Side-chain substitutions in a minibinder against an Anaerostipes phage head closure protein

The target was a phage head closure protein from Anaerostipes, and the sequence used may represent a single domain of it.

Target sequence: MRLRNLKQYQVKTKTLTKDEELNDIVAYEPAGSILADIQPMSGKAQAEQYGVRITYMVTAYTKDQVKEDQLVDVNGDDYKVVRIADWGSHKVLDLEKVIT

Starting binder, 73 residues: SSKEFIRKALEVMRILAKEVIEKYYEVDSINEAANLTLDLLKSIKKYRKYTDAIPPDELLVMISAVLFEIDDE

The two are predicted to dock like this:
């Protein structure tokens, strides 16, 4: 594989539960992993599309499913799905770091 | 038709992507190869109809998809 650098990345999904006092609790729980090639965004076209946000964004190439309400853990940082381009055989994802 | 236009654009992108892979043998990422292929596409006058009609971000996604398919072969 000359161009692809595929690795496993953990995925989390949003869950909504209640505590003992019936308060809503929003949590992200493990939802398996995906095999993906994740690379920083650095091209002119991507910079024109996203502007300064590009410094917090990555591009992911995967055959696996990722939903828009999920997070992808990239080297210890959570990234949200901004865009999915589905080509049938694979997907190109735009991911943005969640800043907390 | 717009289906035929896109099909022809993808054919051109496949040709240029293969040329980039051959010429830039030290490139080792789909994103870098896709950006180089987009630059090459933009530099060719007879293909201006594609770069004028399709936004650069969509062109990049199309080229990336083509590169993933070529690398998967």
């Amino acid at each position: 594989m000359r161009l692809r650098n595929l690795k496993q990345y953990q995925v989390k999904t949003k869950t909504l539960t209640k505590d003992e006092e019936l308060n809503d609790i929003v949590a992200y729980e493990p939802a398996g992993s995906i095999l993906a090639d994740i690379q920083p965004m650095s091209g002119k076209a991507q910079a024109e599309q996203y502007g300064v946000r590009i410094t917090y964004m990555v591009t992911a190439y995967t055959k696996d499913q990722v939903k828009e309400d999920q997070l992808v853990d990239v080297n210890g940082d959570d990234y949200k799905v901004v865009r999915i381009a589905d080509w049938g055989s694979h997907k190109v994802l735009d991911l943005e770091k969640v800043i907390t | 038709s717009s289906k035929e236009f896109i099909r022809k654009a993808l054919e051109v992108m496949r040709i240029l992507a293969k040329e980039v892979i051959e010429k830039y043998y030290e490139v080792d990422s789909i994103n870098e190869a896709a950006n180089l292929t987009l630059d090459l596409l933009k530099s060719i006058k007879k293909y201006r109809k594609y770069t004028d009609a399709i936004p650069p971000d969509e062109l990049l996604v199309m080229i990336s998809a083509v590169l993933f398919e070529i690398d998967d072969e």

The site on the target took in the N-terminal loop (M1 to R4), a stretch running from Q39 through a helix to Y50, strand residues including Y61, R83, V92 and D94, and the loop residues K63, W87 and H90. All structures and binding outcomes here were predicted computationally, and none was measured in an assay.

Each variant was made from the best design up to that point, which I call the reference, and was compared with it. Substitutions always refer to the binder.

1. The D57Y variant was predicted to show far stronger binding than the starting design. The start could not be placed on the target with confidence, so there were no old contacts to compare. The new tyrosine, in helix 4, lay against target Q46, Q49, Y50, R83 and D94 and hydrogen bonded to D94. A ring with a polar tip plausibly suited these surroundings better than a short carboxylate, which D94 might also have repelled. This variant became the reference.

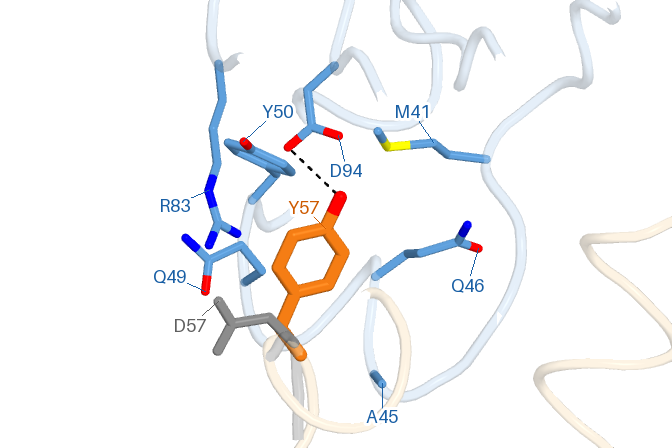
D57Y among target Q46, Q49, Y50, R83 and D94, with the old side chain in gray, the new one in orange and target residues in blue. In every panel, a dashed line is a polar contact in that particular model; the text goes by what most predictions agree on, which may be fewer bonds.

2. Y57L and E69D, both in helix 4, left predicted binding greatly diminished. Leucine still touched target Q46, Q49, Y50 and R83 but lost all contact with D94. Binder E69 had rested against target H90, whereas the aspartate hydrogen bonded to S89 and H90. Losing the tyrosine's ring and hydroxyl seemed the likelier cause, although the pairing left that unproven. Neither substitution was kept.

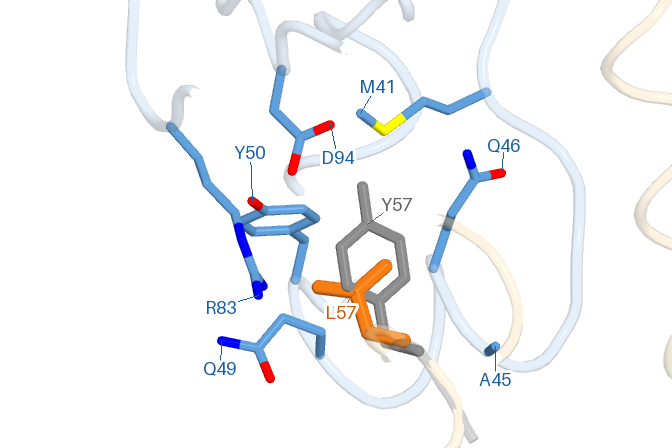
Y57L with target Q46, Q49, Y50, R83 and D94.

3. The I21R/D72L mutant was expected to bind about as well as the reference. In helix 1, position 21 exchanged a contact with target L3 for one with R2, bringing like charges together. In helix 4, leucine gave up the aspartate's salt bridges to target R4 and K63 and leaned on L3 and K63. Both changes looked costly, but new polar links from binder Y25, V27 and D28 to target R2 may have compensated. The reference stayed.

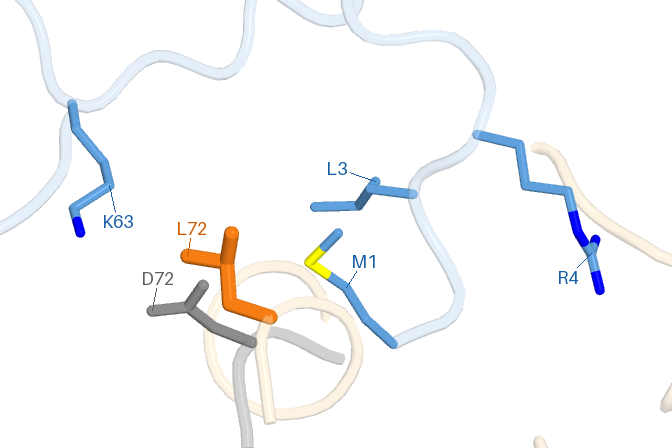
D72L beside target M1, L3, R4 and K63.

4. The sequence containing A65Y was modelled as binding more loosely. This helix 4 alanine had sat against target W87 and made a backbone hydrogen bond to H90. Tyrosine touched both residues but lacked that bond, while binder L10 lost target W87 and binder E69 lost target H90. The larger ring may have displaced its neighbours from this loop, and it was not carried forward.

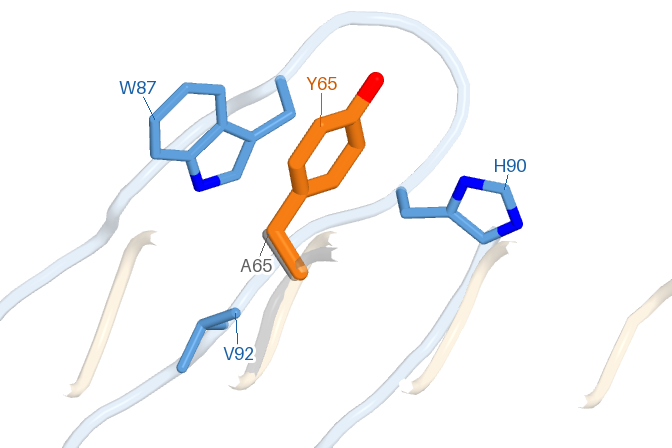
A65Y next to target W87, H90 and V92.

5. In this binder, S64F sharply reduced predicted binding. The helix 4 serine had hydrogen bonded to target Y61. Phenylalanine reached target T59, Y61 and V92 but had no hydroxyl to offer, and binder N31 switched its hydrogen bonds from target P40 and Y61 to S42 and Q46. I inferred that the ring was too bulky for a spot where the helix ran close to the target's strands. Serine was retained.

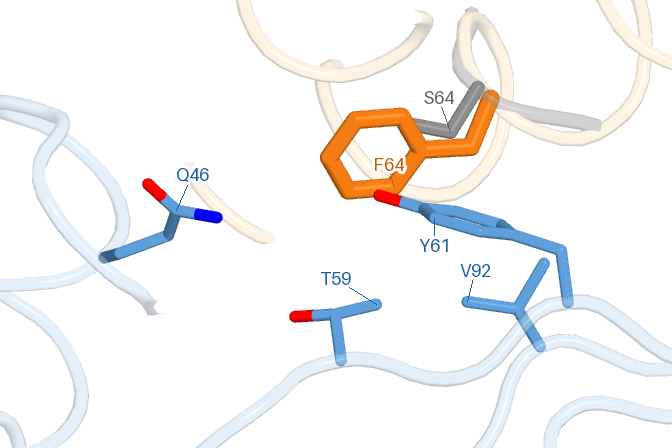
S64F with target Q46, T59, Y61 and V92.

6. The Y57T variant was predicted to show far weaker binding than the reference. Threonine reached only target A45 and Q49, giving up Q46, Y50, R83 and the hydrogen bond to D94. Binder L60 and V61 also came away from target A45 and V92, respectively. As a single substitution, this isolated the value of the tyrosine and suggested that a hydroxyl was of little use without the ring's reach and surface. Y57 stayed.

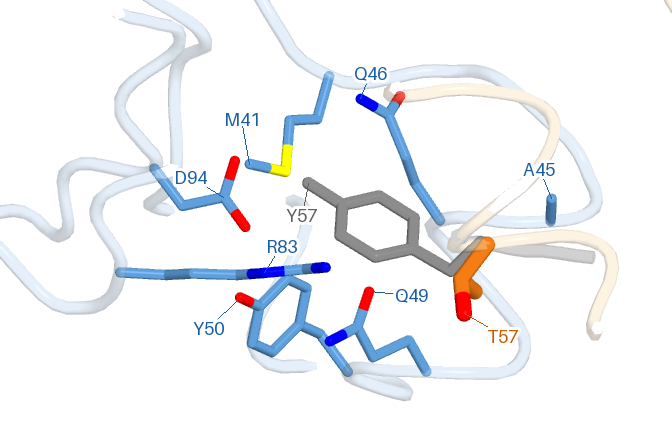
Y57T amid target A45, Q46, Q49, Y50, R83 and D94.

7. With Y25P and F68Y, computed binding was enhanced. At position 68 in helix 4, tyrosine kept the phenylalanine's contacts with target R4, Y61, K63 and H90 and added a hydrogen bond to R4. Loop residue 25 went from no consistent contact to grazing target R2. Nearby, the backbones of binder Y24 and V27 gained hydrogen bonds to target R2, and that of binder I30 paired with the backbone of target L3. A loop stiffened by proline, the added hydroxyl or both could have been responsible. The pair entered the reference.

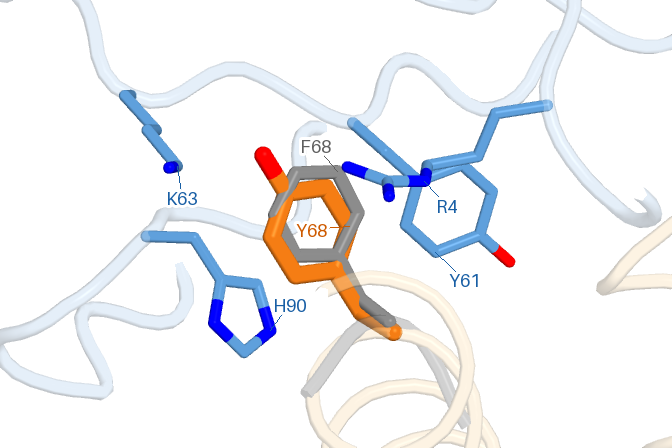
F68Y among target R4, Y61, K63 and H90.

8. The E22W/S64W mutant was expected to bind far less avidly than the reference. In helix 1, E22 had only brushed target R2, and its replacement found no lasting partner. Tryptophan at 64 behaved much as phenylalanine had, contacting target T59, Y61 and V92 while losing the hydrogen bond to Y61. Binder I30 also lost target R4, and binder N31 lost target Q39 and P40. The resemblance to variant 5 pointed to crowding at 64, without clearing E22W. Both were dropped.

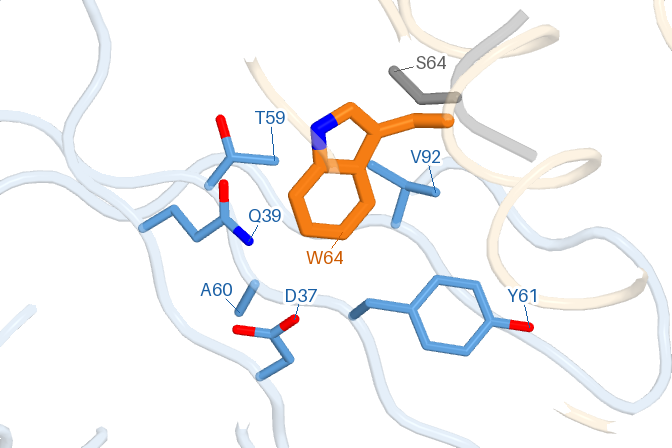
S64W with target Q39, T59, Y61 and V92.

9. The sequence containing L10K and V61Y was modelled as binding much more loosely. Binder L10 in helix 1 and V61 in helix 4 had both rested on target W87. The lysine scarcely reached it, and the new tyrosine lay instead against target R83, A85, V92 and D94. It hydrogen bonded to D94, while binder Y57 lost its packing against that residue. Uncovering the target's tryptophan and competing with binder Y57 were both plausible costs. The reference was unchanged.

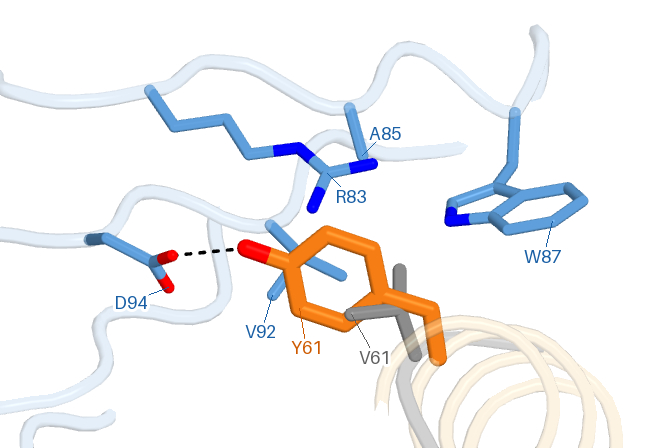
V61Y near target R83, A85, W87, V92 and D94.

10. Together, Y57E and M62A greatly reduced predicted binding. Of the tyrosine's partners, glutamate kept only target Q49, and binder L60 lost target A45. Alanine at 62, also in helix 4, still touched target W87 as methionine had, though with less surface to offer. Its share of the loss was unknown, but the result fitted the other variants at 57, where acidic, aliphatic and small polar residues had all fared poorly. Neither substitution was kept.

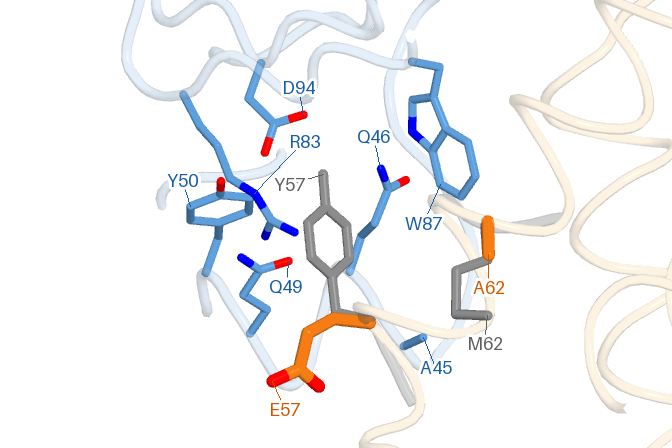
Y57E and M62A with target Q46, Q49, Y50, R83, W87 and D94.

11. The A65Y variant, now made in the background carrying P25 and Y68, was predicted to show weaker binding than the reference. Where alanine had touched only target W87, tyrosine again reached W87 and H90, and again binder L10 lost its hold on W87. A new contact between binder L67 and target L3 apparently did not make up the difference. The reference kept its alanine.

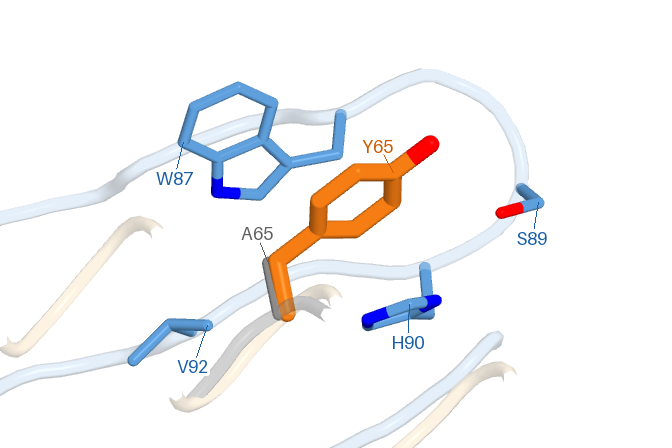
A65Y beside target W87, S89, H90 and V92.

12. With E69K, computed binding was essentially preserved. Glutamate and lysine both lay against target H90. Tolerance of a charge reversal suggested that this contact depended little on the charged tip and could be supplied by the aliphatic stem of either residue. The substitution was not adopted.

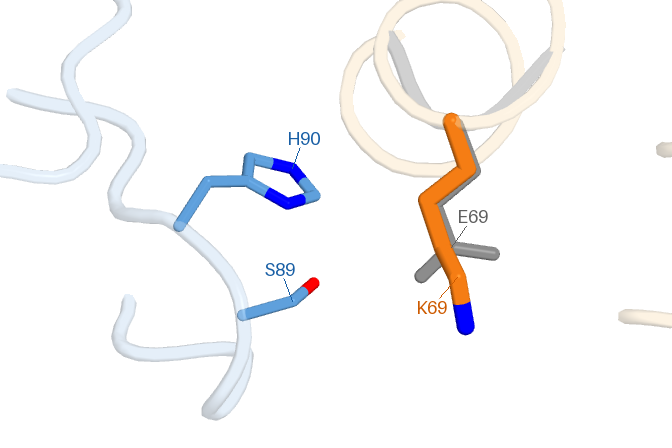
E69K next to target S89 and H90.

13. The A65Y/Y68M mutant was expected to bind more avidly than the reference. Y65 once more added target H90 to the alanine's contact with W87, and binder L10 once more lost W87. M68 kept target R4, Y61 and H90, let go of K63 and hydrogen bonded to R4 through its backbone. Binder N31 moved from target Q39 and P40 to hydrogen bonds with S42 and Q46. Only Y68M separated this sequence from variant 11, so methionine helped when Y65 was present, though it was never tried alone. Positions 65 and 68 sat about a helical turn apart, and a flexible chain may have fitted beside Y65 better than another ring. This pair became part of the reference.

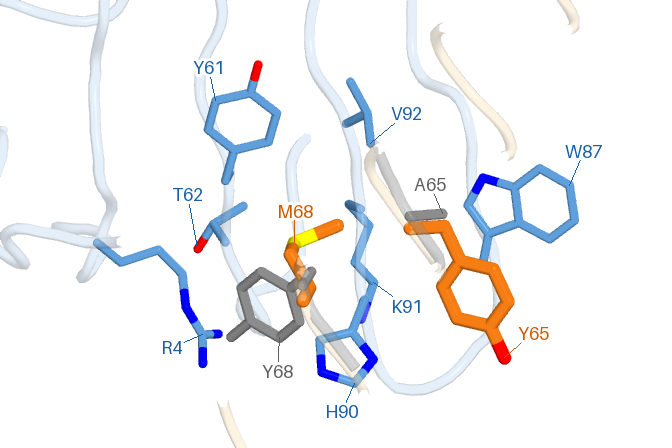
Y68M and A65Y with target R4, Y61, W87 and H90.

14. The sequence containing N31S was modelled as binding with about unchanged tightness. The helix 2 asparagine had hydrogen bonded to target S42 and Q46, whereas serine only skimmed S42, Q46 and Y61. Those bonds probably brought little net benefit, as often happens when water can satisfy the same groups. N31 remained.

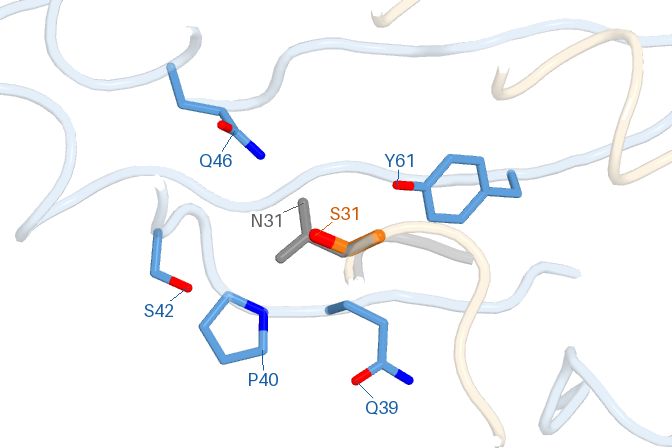
N31S near target Q39, P40, S42, Q46 and Y61.

15. In this binder, E22V and E58A did not appreciably alter predicted binding. Valine lost the glutamate's faint contact with target R2, and alanine in helix 4 gave up a salt bridge to target R83. Neither found a new partner. The bridge seemed dispensable, perhaps because its attraction only just repaid the cost of stripping water from the charges. The reference stayed.

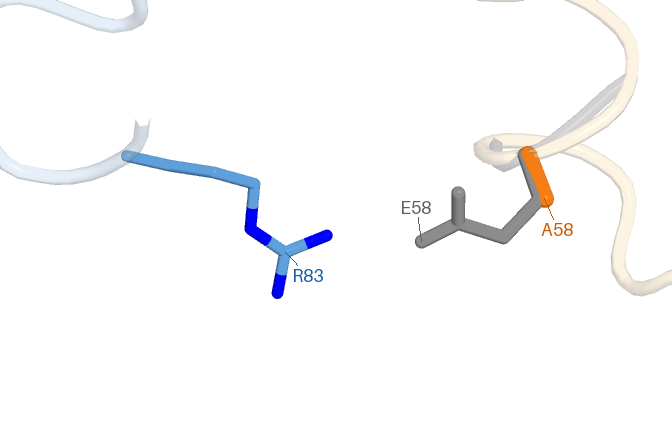
E58A opposite target R83.

16. The D28T variant was predicted to show binding on par with the reference. The loop aspartate had made glancing contact with target R2 and L3, and threonine did the same while also brushing R4. This side chain appeared too peripheral to matter much, and D28 was retained.

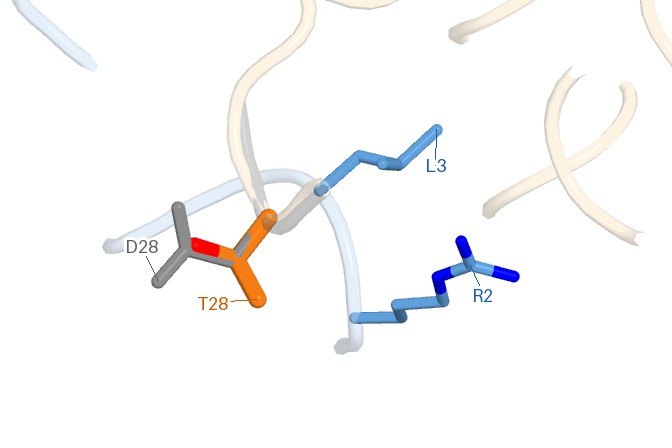
D28T beside target R2 and L3.

17. N31S with N35E, both in helix 2, left computed binding roughly preserved. Serine replaced the asparagine's hydrogen bonds to target S42 and Q46 with one to target Y61. Glutamate at 35 lost a bond to the backbone of target S42 and lay loosely by G43, K44 and Q46. As in variant 14, this polar patch seemed to accept several arrangements. Neither substitution was carried forward.

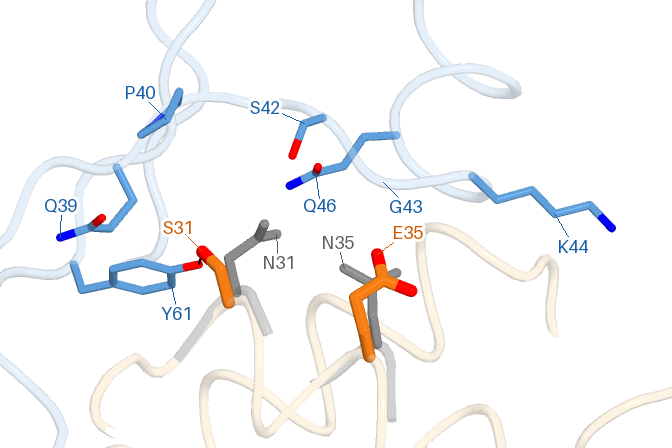
N31S and N35E with target S42, G43, K44, Q46 and Y61.

The best design overall was variant 13, which differed from the start by Y25P, D57Y, A65Y and F68M. It was predicted to bind far better than the start, and its interface was modelled with confidence.

Final sequence: SSKEFIRKALEVMRILAKEVIEKYPEVDSINEAANLTLDLLKSIKKYRKYTDAIPPYELLVMISYVLMEIDDE

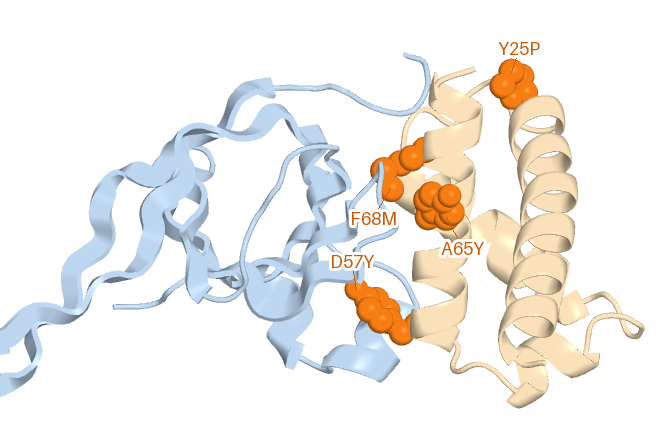
The final complex, with the target in pale blue, the binder in pale orange and the side chains that differ from the start as orange spheres.

For this target, the predictions favored an interface carried mainly by binder helix 4. The clearest preference was tyrosine at 57, spanning target Q46, Q49, Y50 and R83 and hydrogen bonding to D94. Hydrophobic binder residues L60, V61, M62 and L67 covered target A45, V92, W87 and L3, respectively. Position 64 did best as the small serine, and tyrosine at 65 was favored only alongside methionine at 68. The target's N-terminal loop was held by backbone hydrogen bonds from binder I21, Y24, V27 and I30, and by the acidic D71 and D72, although D72 could be replaced in one paired variant without a clear cost.

The predictions argued against replacing binder Y57, putting a large aromatic at 64, placing Y65 beside an aromatic at 68, or combining L10K with V61Y. They were largely indifferent to the substitutions tried at binder positions 28, 31, 35, 58 and 69, even when a hydrogen bond or salt bridge disappeared. They favored getting side-chain size and fit right along helix 4 over preserving every polar contact.